The site on the PepSY domain-containing protein from Nitrososphaerota posed a problem of mixed charge. Acidic and basic side chains lay close together on a helix, flanked by polar loops and by strands bearing hydrophobic residues. A binder had to compensate these charged groups for the water they lost, without bringing its own charges too near neighbours of the same sign. The binder examined here was an antibody Fv, and the starting design served as the first lead. All structures and outcomes were model predictions, so experiments might show different effects on binding.

Target sequence: MTPVRNQKDVEKAASRAIEALYGPEIKDLRIRVLLPFPNEHKQEGWDANVTFLLKGKQYTVDLLINQDDGQITNARLIDTMTPL

Starting design: VH: EVQLLESGGGLVQPGGSLRLSCAASGFTFSDYYMSWVRQAPGKGLEWVSSIGDISGATYYADSVKGRFTISRDNSKNTLYLQMNSLRAEDTAVYYCARDYPTGGDPGDGFDVWGQGTTVTVSS VL: QAVLTQPASLSASPGASASLTCTLRSGINVGNYEIYWYQQKPGSPPQYLLRYYSDSDKQQGSGVPSRFSGSKDASANAGILLISGLQSEDEADYYCMIEHILPTVFGGGTKLTVL

Backbone model:
Amino acid sequence: MTPVRNQKDVEKAASRAIEALYGPEIKDLRIRVLLPFPNEHKQEGWDANVTFLLKGKQYTVDLLINQDDGQITNARLIDTMTPL
Amino acid sequence: EVQLLESGGGLVQPGGSLRLSCAASGFTFSDYYMSWVRQAPGKGLEWVSSIGDISGATYYADSVKGRFTISRDNSKNTLYLQMNSLRAEDTAVYYCARDYPTGGDPGDGFDVWGQGTTVTVSS
Amino acid sequence: QAVLTQPASLSASPGASASLTCTLRSGINVGNYEIYWYQQKPGSPPQYLLRYYSDSDKQQGSGVPSRFSGSKDASANAGILLISGLQSEDEADYYCMIEHILPTVFGGGTKLTVL
């Protein structure tokens, strides 16, 4: 419903998506890498690598986000690690 | 009336430190990203740093990364910029700017600017 | 190559129009960017003028006269600020800005002279 046209829009869309997938206890969500998808010339969305904390673990997740409505078209867990 | 008021500028030697403050009024401070933008004498605008909501992401221009720290205190409606290891090229007027909204409402980036505070770094 | 390129200066007569360009580097497409415009007069902070994404998604800054308008020239990969009916008070520096992926980027600015 809401266009996603810049990194701050991506932060809002990613936060909503990660809360929906992992629940409201997630903390410290950060975009580690952000790229236009599929590329800068023919952008249709965003490829976002995000990290967040949940119950003592750091999660790394890749999200594909549609730029026209902010829908998550793909989500993939990349890594889970225990911070020291 | 929406207002931003910077303070904390001054004359400092290279390697020194300063802390800039920006007092915000007339709007819900926590609903917005906040930014610092600087302008060297006779030069154009250069973005310095941005900060999101309470524990939101912080972002820095490469030229200041590792030396400057942006922070905010939403209970005091105040934005800060801690500047360490200052260099002559950091000499500029520093503006506080209201940036993109953190909430769902549409808004415009850098739609409100303060009057600026001058930082002079000279040996 | 700078991300945003603006001509350093532009002159135009009172009552005429000025078209200020903000050209994006090769490798990125102006169609994907919100283009922001700011006016700055000597001794003053910048003031927000407008943003332009498309004809259906644009915003005029508060109190900014309608003779200021934004557009894009896709073939030139550029944002455009059009100032019609030029007045002496329009003499100022004009900056474009994009906020796509941080860091935020300003153009180098255009000094508009009204003669």

Residues are numbered sequentially along each chain, not by an antibody scheme. Binder residues are marked as heavy-chain or light-chain, and all others belong to the target.

## Heavy-chain Y59T

The design carrying heavy-chain Y59T, in CDR-H2, came out far behind the starting design in the prediction. The tyrosine had rested against E11 on the target helix and formed a hydrogen bond with it. Threonine also has a hydroxyl, but holds it much closer to the backbone, probably too far from the glutamate. The variant could not be placed reliably on the target, so this explanation rested on the old contacts alone.

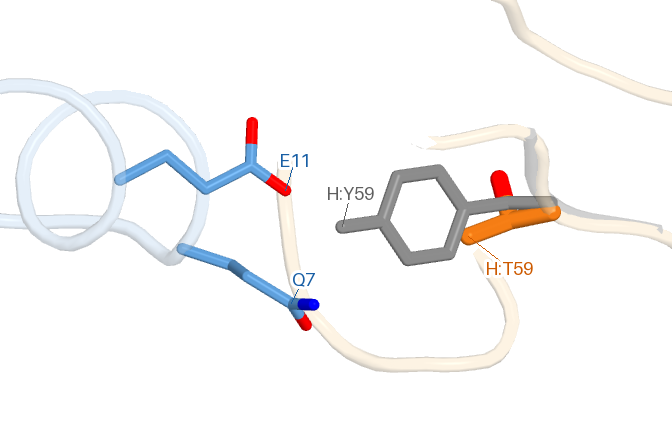
Heavy-chain Y59T is overlaid on the earlier design's pose, with the old side chain in gray, the new one in orange, and target Q7 and E11 in blue. Each close-up shows one of several predicted models, with close polar atoms joined by dashes; the description keeps to bonds found in a majority of the models.

## Light-chain Y53D

With light-chain Y53D, in CDR-L2, the modelled interaction became much weaker. The tyrosine had lain against R5 in a target loop, and no dependable binding geometry emerged without it. Aspartate might seem a natural partner for arginine, but R5 already had salt bridges to light-chain E34 and D57. The edit probably removed a useful flat surface while crowding more negative charge into an acidic patch.

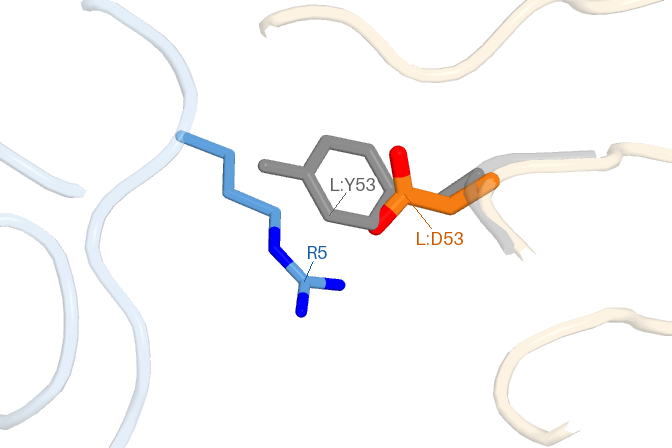
Light-chain Y53D is superimposed on the earlier design's pose beside target R5.

## Light-chain H100L

The calculation strongly disfavored light-chain H100L, in CDR-L3. The histidine had made a backbone-to-backbone hydrogen bond with Q7, hydrogen-bonded to Q43 and packed against W46. Leucine could in principle keep the backbone interaction, but it offers neither a polar group nor an aromatic ring. Those losses were a likely cause, although the variant's own contacts remained uncertain.

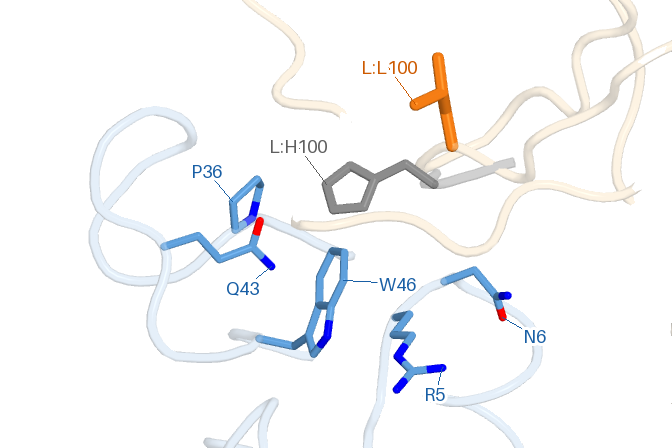
Light-chain H100L is shown with target R5, N6, P36, Q43 and W46.

## Light-chain N32T

Light-chain N32T, in CDR-L1, came out about level with the current lead in the prediction and was not kept. The asparagine had hydrogen-bonded to the backbone of E40, whereas threonine only grazed Q43. Elsewhere, heavy-chain Y59 lost its packing against E11. The bond to the target loop thus appeared to contribute little, perhaps because water could readily replace it.

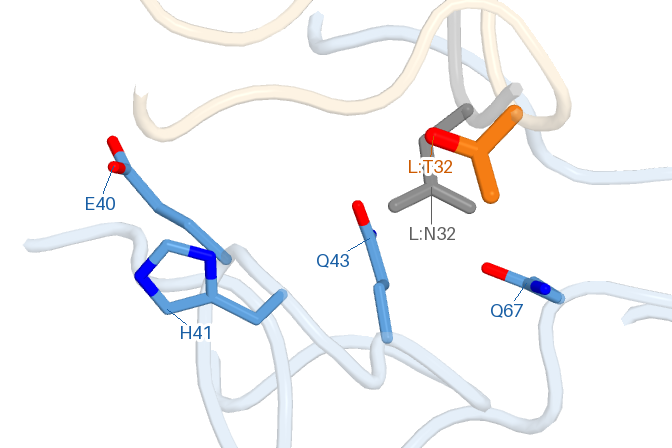
Light-chain N32T appears alongside target E40, H41, Q43 and Q67.

## Heavy-chain S55H / light-chain E34A

A design combining heavy-chain S55H with light-chain E34A was far inferior by the score. The serine, in CDR-H2, had made only marginal contact with D28, while the glutamate, in CDR-L1, had packed against R5 and formed a salt bridge with it. The model settled on no trustworthy complex. Removing a partner of R5 and introducing a bulky ring were both plausible causes, and their effects could not be separated.

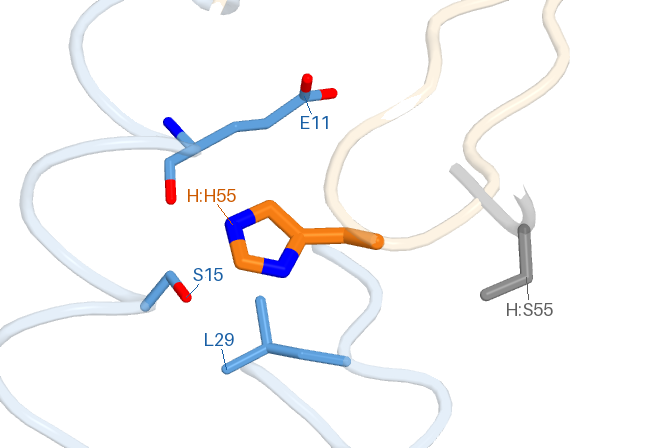
Heavy-chain S55H is laid onto the earlier design's pose with target E11, S15 and L29.

## Heavy-chain T102N / light-chain L102W

Pairing heavy-chain T102N with light-chain L102W greatly weakened the modelled interaction. The CDR-H3 threonine had merely brushed K12, but the CDR-L3 leucine had packed against Q7 and held it through a backbone hydrogen bond. Tryptophan may have been too large for that close approach. With two edits and no reliable structure, however, the loss could not be assigned to either.

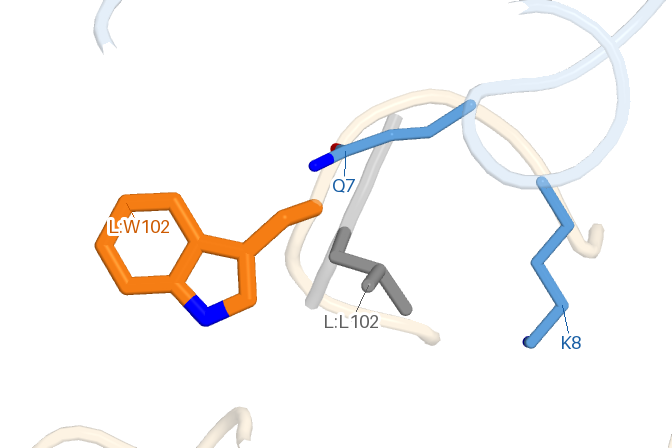
Light-chain L102W is overlaid on the earlier design's pose near target Q7 and K8.

## Light-chain Y53R/E99I

The light-chain Y53R/E99I design fell far behind the current lead in the prediction. The first edit replaced the ring lying against R5 with a positive side chain, and the second removed a CDR-L3 salt bridge to K8. Repulsion at the target arginine or poorer compensation of the lysine could each have contributed, but the variant's placement was too uncertain to tell.

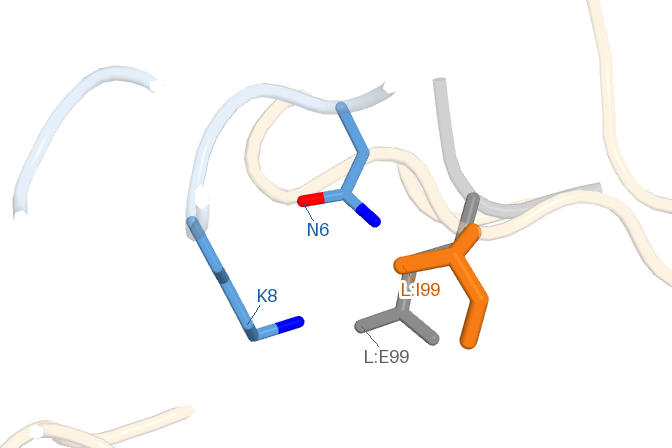
Light-chain E99I is superimposed on the earlier design's pose with target N6 and K8.

## Heavy-chain T58G/T102S

Heavy-chain T58G/T102S was disfavored by the calculation, leaving the starting design as the current lead. Heavy-chain T58, in CDR-H2, had no persistent contact with the target, and heavy-chain T102 only skimmed K12. These contacts did not explain the result, and the variant had no well-defined pose. Replacing two branched residues may have made the loops more flexible.

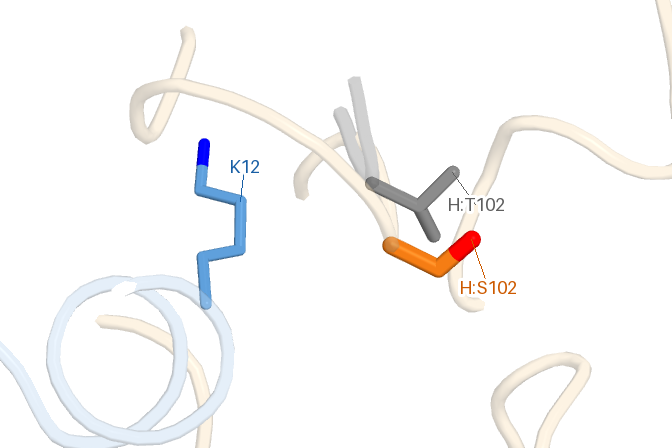
Heavy-chain T102S is laid onto the earlier design's pose next to target K12.

## Heavy-chain S55T/P106R

Heavy-chain S55T/P106R came out far ahead in the prediction and became the current lead. Where serine had scarcely reached D28, threonine packed against L29 and made a backbone hydrogen bond with R30. In CDR-H3, the proline had lacked any steady contact, whereas arginine lay along T2, P3, R5 and D9 and formed a salt bridge with D9. Meanwhile, R5 lost both its salt bridge to light-chain E34 and its proximity to the like-charged light-chain R51.

The added methyl group and the long cationic side chain apparently engaged surface that had gone unused. Neither edit was tested alone, so the gain belonged to the pair.

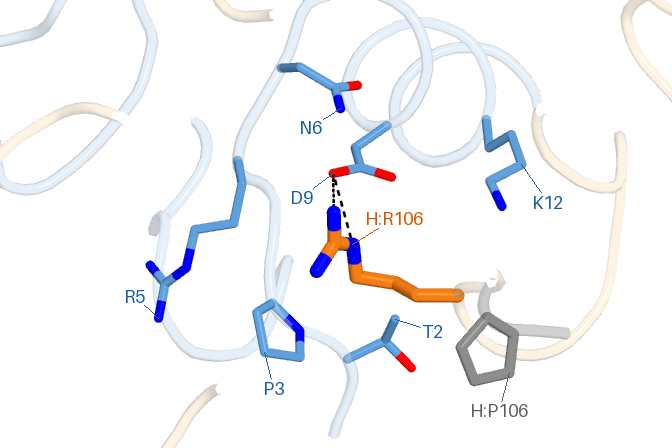
Heavy-chain P106R is shown among target T2, P3, R5, N6, D9 and K12.

## Light-chain E99D

The modelled interaction grew stronger with light-chain E99D, and the edit was carried forward. In the preceding lead, the glutamate had packed against N6 and K8 and formed a salt bridge with K8. Aspartate kept the salt bridge and the N6 contact but gave up the packing on K8. Across the interface, heavy-chain S50 gained a hydrogen bond to K8, and heavy-chain T55 gained packing and a hydrogen bond with E11, while heavy-chain Y59 stopped packing on E11. Holding the same charge on a shorter side chain may have let the target helix settle better against CDR-H2.

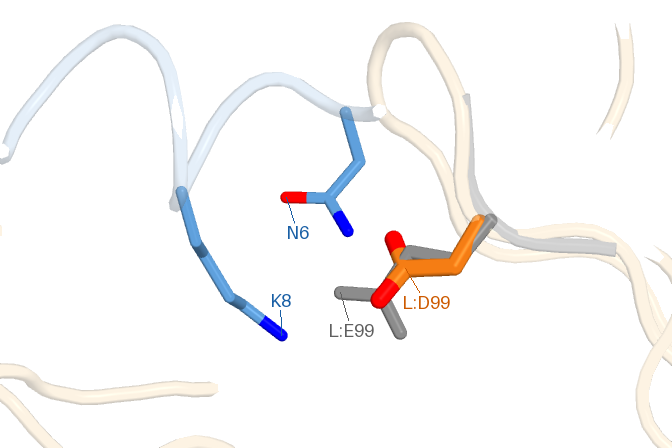
Light-chain E99D is drawn with target N6 and K8.

## Heavy-chain T55V/R106Y

By the score, heavy-chain T55V/R106Y was inferior to the current lead, and it was set aside. Valine resembles threonine in shape but lacks its hydroxyl, and it held none of the contacts with E11, L29 and R30. Tyrosine packed against P3 and R5 but could not replace the arginine's salt bridge to D9. In addition, D9 now lay near the like-charged light-chain E34, and light-chain D99 lost contact with N6.

New backbone hydrogen bonds from heavy-chain G103 and D105 to K12 evidently did not compensate. The result suggested that polar character mattered at one or both edited positions.

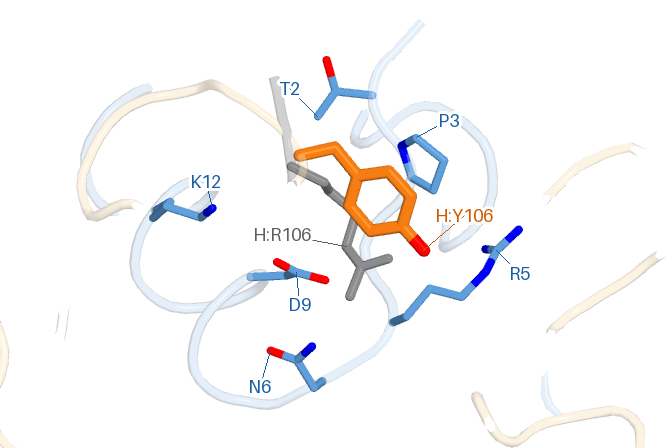
Heavy-chain R106Y appears with target T2, P3, R5, N6, D9 and K12.

## Light-chain Y53I/I101H

Light-chain Y53I/I101H was heavily disfavored by the calculation. Besides removing the tyrosine beside R5, the design altered the CDR-L3 isoleucine that had covered L34, P36 and W46 on the target strands. The more polar histidine was probably a poorer match for this hydrophobic patch. No credible pose was obtained, however, and loss of the tyrosine alone might have accounted for the result.

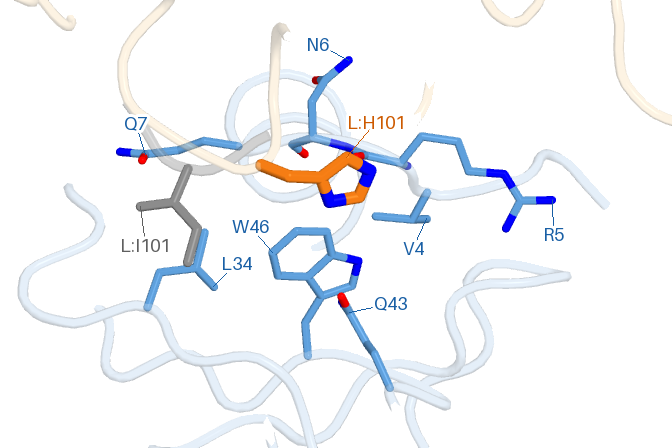
Light-chain I101H is overlaid on the earlier design's pose amid target V4, R5, N6, Q7, L34, Q43 and W46.

## Light-chain Y53L

On its own, light-chain Y53L left the design far behind the current lead in the prediction. The tyrosine had packed against R5, and with leucine the model could no longer position the binder with any certainty. Since neither an acidic nor an aliphatic residue had served as a single replacement, the position seemed to call for tyrosine's particular chemistry, most likely a flat ring that can lie against a guanidinium group.

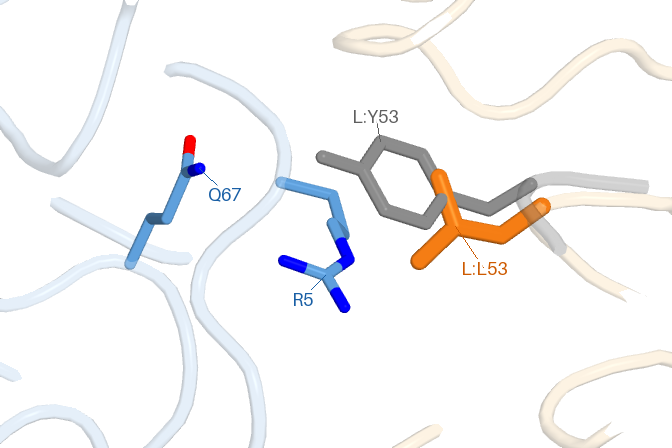
Light-chain Y53L is superimposed on the earlier design's pose with target R5 and Q67.

## Heavy-chain G52S

The calculation favored heavy-chain G52S, in CDR-H2, and this design became the current lead. Glycine had made no lasting contact, whereas serine hydrogen-bonded to E11. Heavy-chain Y100 gained packing and a hydrogen bond with D9, and heavy-chain T102 came to rest against K8. In exchange, the hydrogen bonds from heavy-chain S50 to K8 and from heavy-chain Y59 to E11 disappeared, as did the packing of heavy-chain D99 on K8. A small hydroxyl donor plausibly suited the space beside the carboxylate, although the wider rearrangement may also have contributed.

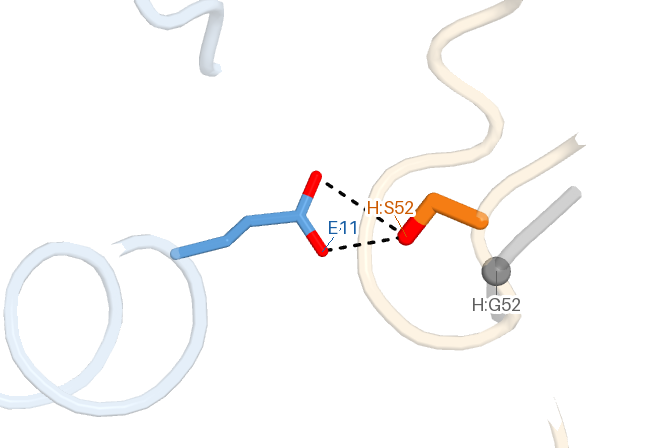
Heavy-chain G52S is shown beside target E11.

## Heavy-chain Y100R

Heavy-chain Y100R, in CDR-H3, weakened the modelled interaction and was not retained. The tyrosine had packed against N6, K8 and D9 and hydrogen-bonded to D9. Arginine did not pair with D9, and instead lay against K8, bringing like charges together. Heavy-chain T102 and G104 also lost their backbone hydrogen bonds to K12, and the former no longer packed on K8.

Contacts gained by heavy-chain Y33 and D99 with K8, and by heavy-chain Y59 with E11, did not make up the difference. Repulsion and the missing ring probably unsettled the loop's fit along the helix.

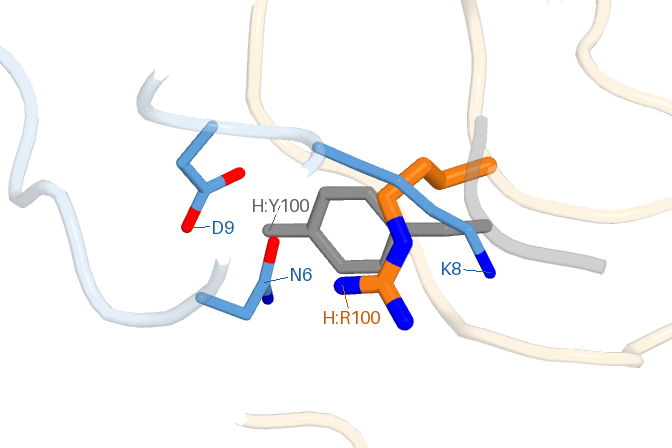
Heavy-chain Y100R is drawn with target N6, K8 and D9.

## The final design and the preferences of the site

The best design overall carried heavy-chain G52S/S55T/P106R and light-chain E99D. It came out far ahead of the starting design in the prediction, and its interface was modelled with confidence.

Final design: VH: EVQLLESGGGLVQPGGSLRLSCAASGFTFSDYYMSWVRQAPGKGLEWVSSISDITGATYYADSVKGRFTISRDNSKNTLYLQMNSLRAEDTAVYYCARDYPTGGDRGDGFDVWGQGTTVTVSS VL: QAVLTQPASLSASPGASASLTCTLRSGINVGNYEIYWYQQKPGSPPQYLLRYYSDSDKQQGSGVPSRFSGSKDASANAGILLISGLQSEDEADYYCMIDHILPTVFGGGTKLTVL

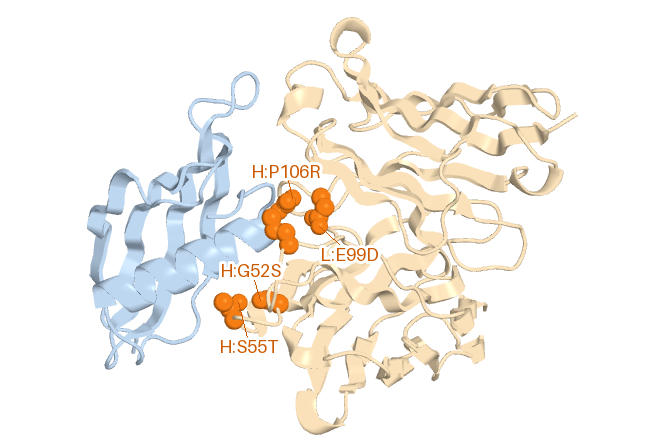
The whole final complex is shown with the target in pale blue, the binder in pale orange, and the side chains that differ from the start as orange spheres.

The predictions favored a binder that met each charge on the helix with a suitable partner. K8 was paired with acidic heavy-chain D99 and light-chain D99, with aspartate preferred to glutamate at the latter. E11 accepted hydrogen bonds from the hydroxyl-bearing heavy-chain Y33, S52 and T55, and D9 from heavy-chain Y100. Heavy-chain R106 was favored together with heavy-chain T55, although in the final model it packed on T2 and lay near the like-charged R5, without its earlier salt bridge.

On the light-chain side, the favored arrangement placed aromatic Y53 and acidic D57 against target R5. Light-chain H100 and L102 held Q7 through backbone hydrogen bonds, and hydrophobic light-chain I101 covered L34, P36 and W46. The calculations argued against giving up the rings of light-chain Y53, light-chain H100 or heavy-chain Y59, and against placing a positive charge next to K8. Less directly, because the evidence came from paired edits, they also disfavored removing the acids beside R5 and K8, enlarging light-chain L102, or setting a polar side chain on the hydrophobic patch.